# Antibody variants against a UPF0033 domain-containing protein

Target, a UPF0033 domain-containing protein from Desulfuromonadia: MSSSQCKTIDLRGQICPSTLLTALREVNSLKMELKTGDCSLLFLSDNRNSVTHISDAVGSMGYQVTVVKEEDYYRIVVCRQG

Starting antibody Fv, numbered sequentially along each chain: VH: QITLKESGPTLVKPTQTLTLTCTFSGFPVPISSINASWIRQPPGKALEWLASIFGRDYKLYNPSLKSRLTVTKDTSKNQVVLTMTNMDPVDTATYYCARNDFLLLDYWGQGTLVTVSS VL: DIQMTQSPSSLSTSVGDRVTITCRASQDIYTFLAWYQQKPGKAPKLLIYDASSLPSGVASRFSGSGSGTDFTFTISSLQPEDVATYFCQQVAGSPFTFGQGTKLEIK

Predicted structure:
Amino acid sequence: MSSSQCKTIDLRGQICPSTLLTALREVNSLKMELKTGDCSLLFLSDNRNSVTHISDAVGSMGYQVTVVKEEDYYRIVVCRQG
Amino acid sequence: QITLKESGPTLVKPTQTLTLTCTFSGFPVPISSINASWIRQPPGKALEWLASIFGRDYKLYNPSLKSRLTVTKDTSKNQVVLTMTNMDPVDTATYYCARNDFLLLDYWGQGTLVTVSS
Amino acid sequence: DIQMTQSPSSLSTSVGDRVTITCRASQDIYTFLAWYQQKPGKAPKLLIYDASSLPSGVASRFSGSGSGTDFTFTISSLQPEDVATYFCQQVAGSPFTFGQGTKLEIK
Repeated sequence: MSSSQCKTIDLRGQICPSTLLTALREVNSLKMELKTGDCSLLFLSDNRNSVTHISDAVGSMGYQVTVVKEEDYYRIVVCRQG
Repeated sequence: QITLKESGPTLVKPTQTLTLTCTFSGFPVPISSINASWIRQPPGKALEWLASIFGRDYKLYNPSLKSRLTVTKDTSKNQVVLTMTNMDPVDTATYYCARNDFLLLDYWGQGTLVTVSS
Repeated sequence: DIQMTQSPSSLSTSVGDRVTITCRASQDIYTFLAWYQQKPGKAPKLLIYDASSLPSGVASRFSGSGSGTDFTFTISSLQPEDVATYFCQQVAGSPFTFGQGTKLEIK
């Protein structure tokens, strides 16, 4: 378990644009904590298009985005760029 | 150092298709990694959001204009391109491109005035 | 569509005065509101995001407050360089609509 996570947002069952807009808002609301490296932000998604679009959009803003495949969903980990 | 520059025709006739380009300069990343939007402002009126493109190819359009708009990226030229069909005099406006920081528009081009007239 | 209504539409005041501009949303937008400054002949510049947060490099005399439907933008002490039109924008739902603007002038 990550002890450094600020927040987990469960997006399973949702599709874009709702998932993308939610991800953008959550990253923006925690940007100070993300920039300092105090913690990371975790999204859960079972929609591959959402994973791709969130990763692309958030990564384009200078954050490190790591996608981990679980059995039936994805974990999208957002942290400061290393 | 970071700049956005809109370019395209300044005069368009009714019914014609407008194509505008936004060239990104001074960014440390390729255009494929930049989120961008197009916004217009009719003379003396409010700003109106037209379209956004997120990441490689996710596009979001103002529903009232969706049938007339296309936004794309041209990675070879470091550009975001807006196409608007069936132009009308009411579409006369200054057109801006902007970089998205999340949903916020933190860098704007200077804008280009497009006049639609016979 | 979420409508954004600003007041006043124009304002003329003196250097050093406190300036207050309001923006009302037609439905709950939580805190998903930004304020922009547009100087004559220039593109808009972001001043406030999330209703009350200032980007790096924005002067501390600018502030914002509010949530839900009623929002306020304040300049604590007006400076000559603040002559501009100010716009709010909601980013709670597409289309991302702007207020009609408030033109600020110095007497």

Every binding outcome here is computed from predicted structures, and nothing is measured.

## The heavy-chain loops

What does heavy-chain Y58I do in CDR-H2?

Prediction: The variant ranks lower. The tyrosine lies against target C16, P17, L20 and H53, while the isoleucine variant cannot be placed reliably. A flat ring probably covers this patch better than a branched chain.

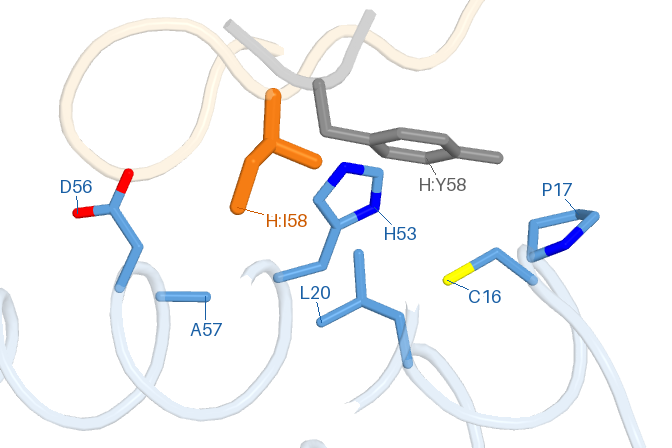
Heavy-chain Y58I, with the old side chain gray, the new one orange, and target residues including C16, P17, L20 and H53 blue. Only one of the repeated predictions is pictured each time, with dashes for its possible hydrogen bonds; the text follows the consensus of the predictions, so the two can differ.

How does heavy-chain N100S fare in CDR-H3?

Prediction: The modelled interaction gets much weaker, and the binding arrangement becomes uncertain. The asparagine has no stable contact with the target, so contacts do not explain the loss.

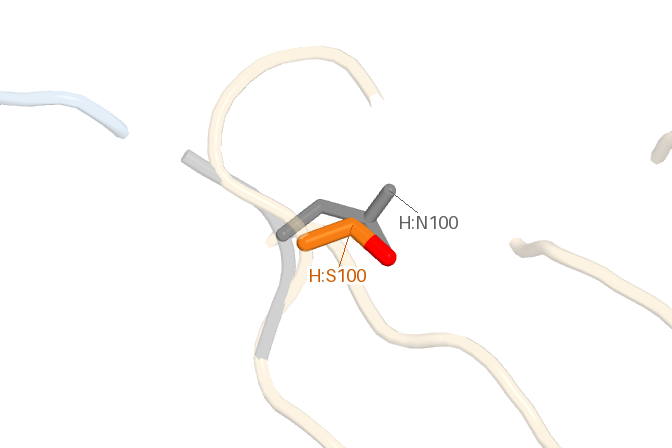
Heavy-chain N100S laid onto the earlier pose, with no target residue near enough to draw.

What about a polar amide in CDR-H2, heavy-chain Y58N?

Prediction: It ranks far lower, leaving the start as the best design so far. No dependable pose emerges. Asparagine, like isoleucine, presumably cannot replace the ring's broad contact with target C16, P17, L20 and H53.

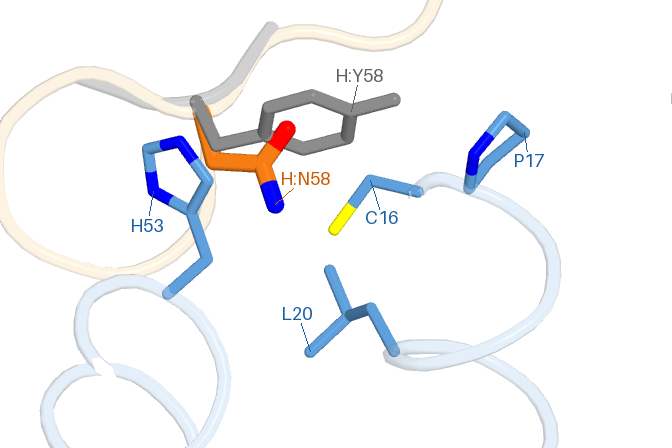
Heavy-chain Y58N laid onto the earlier pose, beside target C16, P17, L20 and H53.

## Light-chain loops and CDR-H3

What happens when light-chain S53R adds a positive charge to CDR-L2?

Prediction: The swap is predicted to boost binding and is carried forward. Serine has no regular partner, whereas the longer arginine forms a salt bridge with target E33 and hydrogen-bonds to the backbone of target S29. Elsewhere, heavy-chain D101 gains a salt bridge with target K31, which may also help.

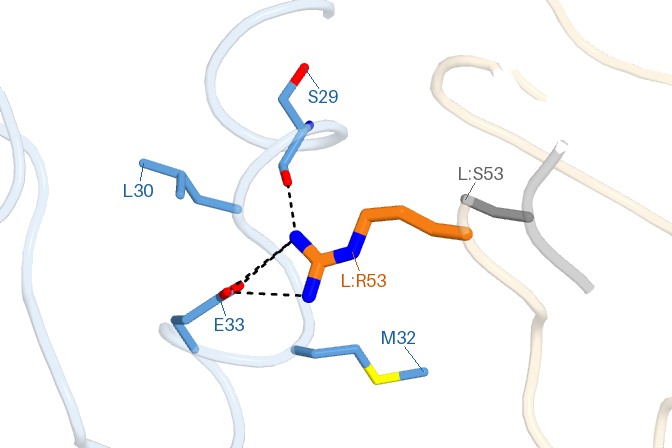
Light-chain S53R with target S29, L30, M32 and E33.

How does CDR-H3 respond to heavy-chain N100M + L103F?

Prediction: The pair ranks far lower. Beforehand, N100 only grazes target M61, and L103 rests against target L21, L24 and R25. Afterwards the complex cannot be modelled with confidence, and neither swap can be blamed alone.

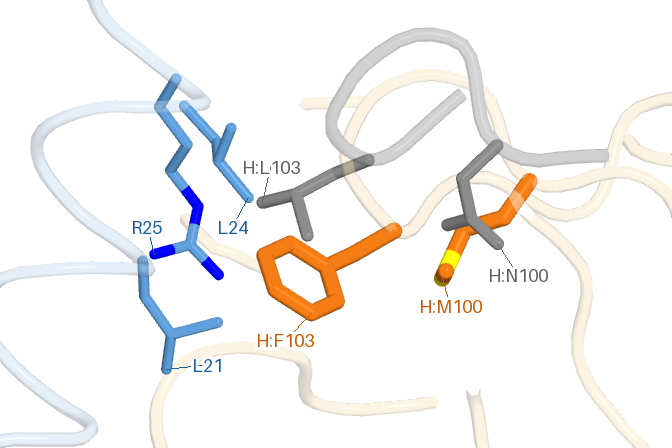
Heavy-chain N100M + L103F with target L21, L24 and R25.

Where does heavy-chain F102K + light-chain R53Y land?

Prediction: It ranks lower than the best design so far. Lysine keeps the phenylalanine's contacts with target L24, V27, N28 and M61, but loses V58 and Y63 and brings a like charge near target K31. The tyrosine loses the arginine's links to target S29 and E33. Either change could be responsible.

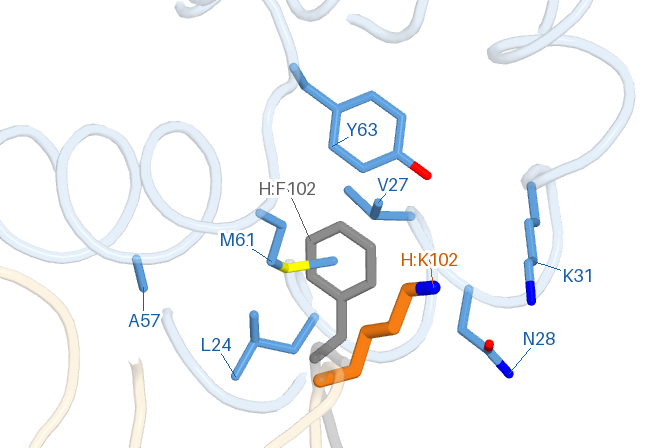
Heavy-chain F102K among target residues including L24, N28, K31 and M61.

What comes of adding a hydroxyl in CDR-L3 with light-chain F96Y?

Prediction: The swap is predicted to diminish binding sharply. Phenylalanine sits against target L21, while tyrosine yields no trustworthy pose. A polar group may be hard to accommodate beside that leucine.

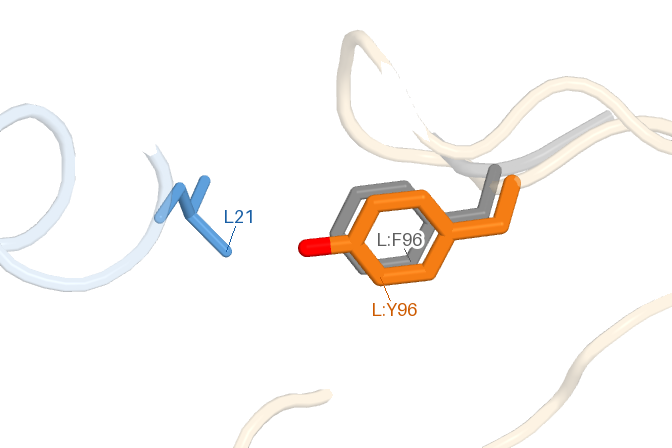
Light-chain F96Y beside target L21.

## CDR-H3 and the surface around target N28 and K31

What if heavy-chain D101L removes a negative charge?

Prediction: The ranking is essentially unchanged, and aspartate stays. Its salt bridge to target K31 and packing against target M61 give way to glancing contacts. Light-chain Y49 gains a hydrogen bond to target K31, perhaps compensating.

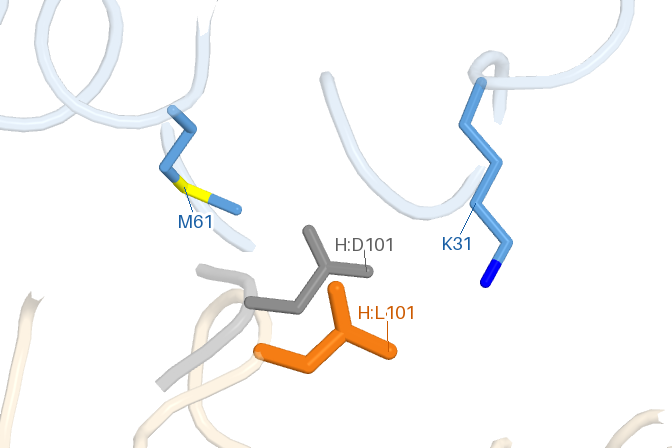
Heavy-chain D101L with target K31 and M61.

How does a smaller side chain fare next door, in heavy-chain F102V?

Prediction: The modelled interaction gets stronger, and valine is kept. It retains target L24 and N28 but gives up the ring's contacts with target V27, V58, M61 and Y63. Lost contacts do not explain a gain, though less bulk may let the loop settle more comfortably.

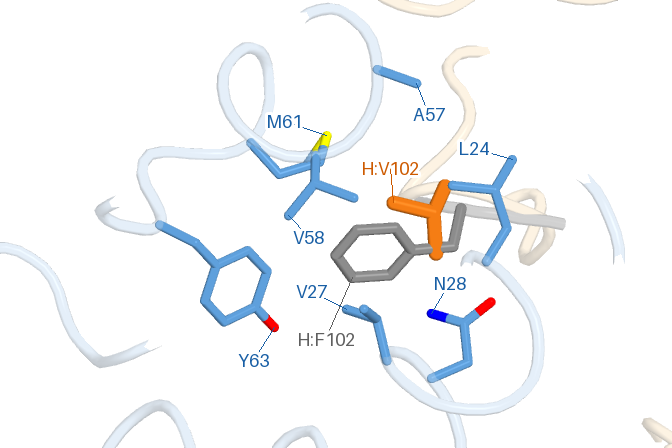
Heavy-chain F102V with target residues including L24, N28, M61 and Y63.

What follows from moving a negative charge between chains, with heavy-chain D101N + light-chain Y49E?

Prediction: The variant ranks far lower. The framework glutamate forms a salt bridge with target K31, where tyrosine only packed. The asparagine, however, loses both the aspartate's bridge to that lysine and its backbone hydrogen bond to target N28. Heavy-chain L103 and L104 also lose links to target N28, suggesting that the new bridge cannot offset a loosened CDR-H3.

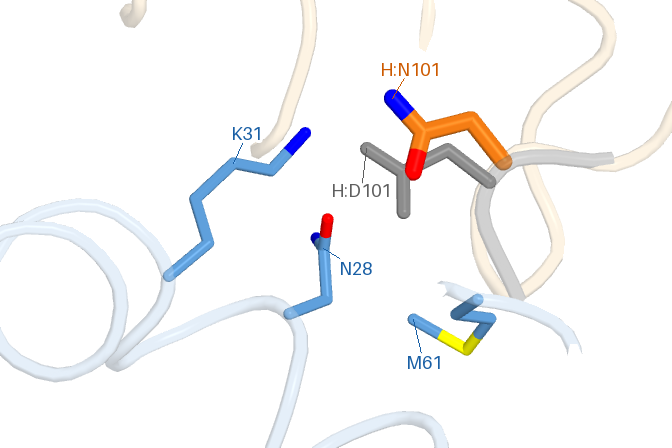
Heavy-chain D101N with target N28, K31 and M61.

And heavy-chain D101M on its own?

Prediction: The modelled interaction gets much weaker. Methionine still touches target K31 and M61, but the salt bridge disappears, as do the backbone hydrogen bonds from heavy-chain positions 101 and 103 to target N28. Since leucine is tolerated beside heavy-chain F102, the aspartate's value seems to depend on the surrounding loop.

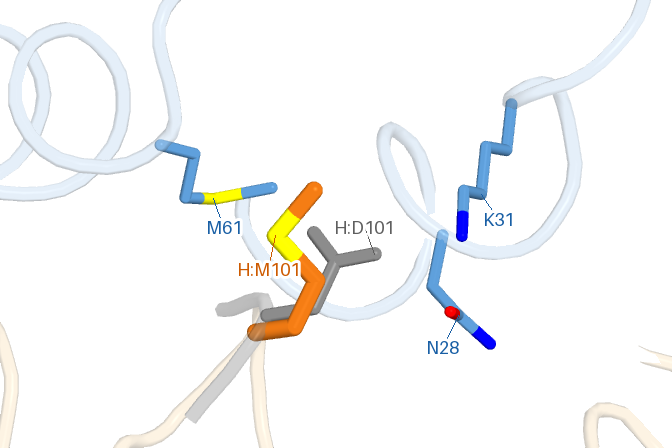
Heavy-chain D101M beside target N28, K31 and M61.

What is the effect of heavy-chain L104H + light-chain F32I?

Prediction: Together they are predicted to diminish binding. Histidine replaces leucine's packing against target N28 with hydrogen bonds to target N28 and K31, while isoleucine in CDR-L1 keeps the ring's contact with target R25. Heavy-chain D101 loses its hold on target N28 and M61, so the new bonds may come at the expense of existing contacts.

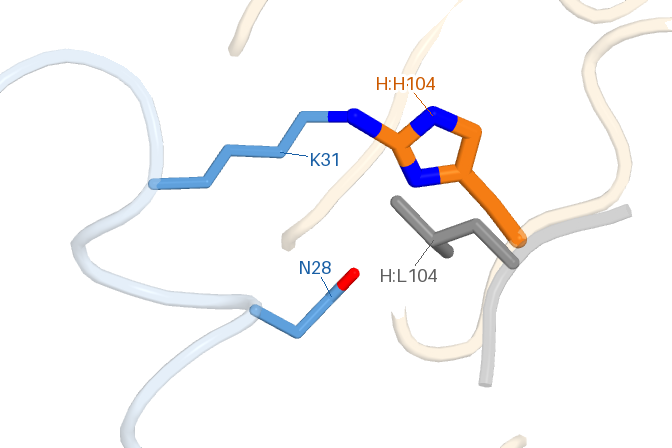
Heavy-chain L104H with target N28 and K31.

How does heavy-chain V102G + light-chain P55E compare?

Prediction: It ranks far higher and becomes the best design so far. Glycine only brushes target L24 and N28, where valine packed. In CDR-L2, glutamate replaces a proline that lacks a steady partner and forms a salt bridge with target K31. Charge pairing and a freer loop may both contribute, but their shares cannot be separated.

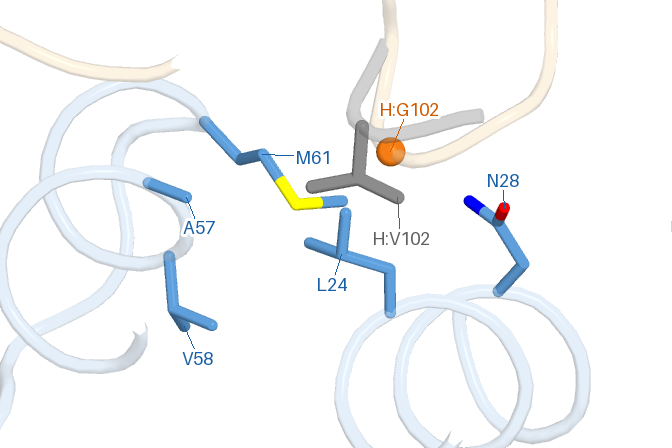
Heavy-chain V102G with target L24, N28, A57, V58 and M61.

## Around target L24 and R25

Does light-chain V91Q change anything in CDR-L3?

Prediction: The modelled interaction holds about level, and valine stays. Both residues hydrogen-bond to target R25 through their backbone, which probably explains why the swap matters little.

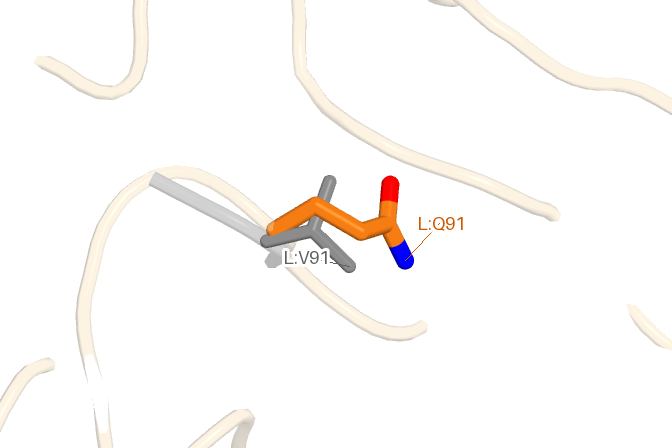
Light-chain V91Q, with no target residue close enough to show.

What if heavy-chain F54V + L103W shrinks one side chain and enlarges another?

Prediction: The pair is predicted to diminish binding greatly. In CDR-H2, valine keeps target L20 and A57 but loses L24. Tryptophan adds target L21 to the leucine's contacts with target L24 and R25, yet loses the backbone hydrogen bond to target N28. Light-chain V91 also loses its bond to target R25. Lost packing, crowding or both could be the cause.

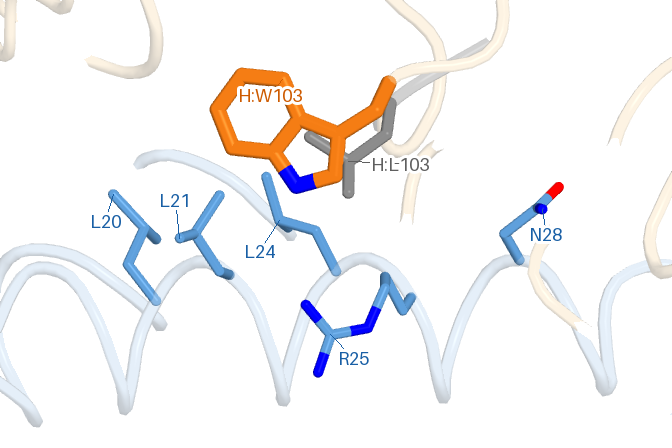
Heavy-chain L103W with target L20, L21, L24, R25 and N28.

What does a branched hydrophobic side chain bring in heavy-chain G102I?

Prediction: It ranks lower, so glycine remains. Isoleucine presses against target L24, V27, N28, V58 and M61, where glycine makes little contact. Meanwhile, heavy-chain F54 loses target L20, and heavy-chain Y58 and L60 lose target P17. Filling this space may shift CDR-H2 off its patch.

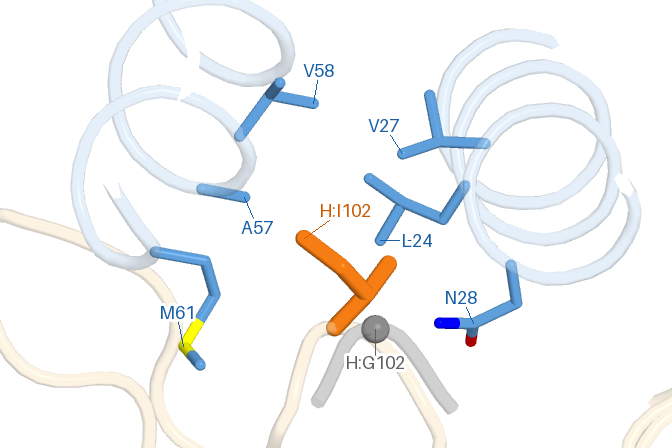
Heavy-chain G102I among target residues including L24, V27, N28 and M61.

## The whole interface

The best design overall carries heavy-chain F102G and light-chain S53R + P55E. It ranks far higher than the start, with a confidently predicted interface.

Final sequence: VH: QITLKESGPTLVKPTQTLTLTCTFSGFPVPISSINASWIRQPPGKALEWLASIFGRDYKLYNPSLKSRLTVTKDTSKNQVVLTMTNMDPVDTATYYCARNDGLLLDYWGQGTLVTVSS VL: DIQMTQSPSSLSTSVGDRVTITCRASQDIYTFLAWYQQKPGKAPKLLIYDASRLESGVASRFSGSGSGTDFTFTISSLQPEDVATYFCQQVAGSPFTFGQGTKLEIK

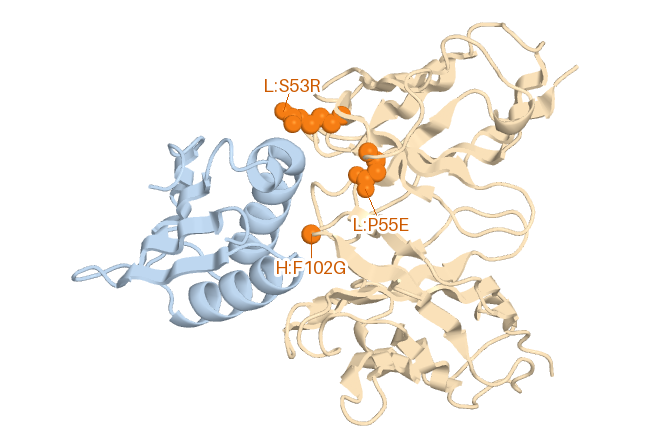
The final complex, with the target pale blue, the binder pale orange and side chains that differ from the start as orange spheres.

What does this target want from a binder?

On its hydrophobic surface, the predictions favor aromatic rings: heavy-chain Y58 over target C16, P17, L20 and H53, and light-chain F96 against target L21. Heavy-chain F54 and L103 pack around target L24, although they are only ever changed alongside another swap.

On its polar surface, they favor complementary charges, with light-chain R53 facing target E33, and heavy-chain D101 and light-chain E55 facing target K31. They also favor a small residue at heavy-chain 102 and a CDR-H3 backbone that stays hydrogen-bonded to target N28.

The predictions argue against removing the ring at heavy-chain 58, adding a hydroxyl at light-chain 96, putting bulk at heavy-chain 102, or replacing heavy-chain N100, even though it scarcely meets the target.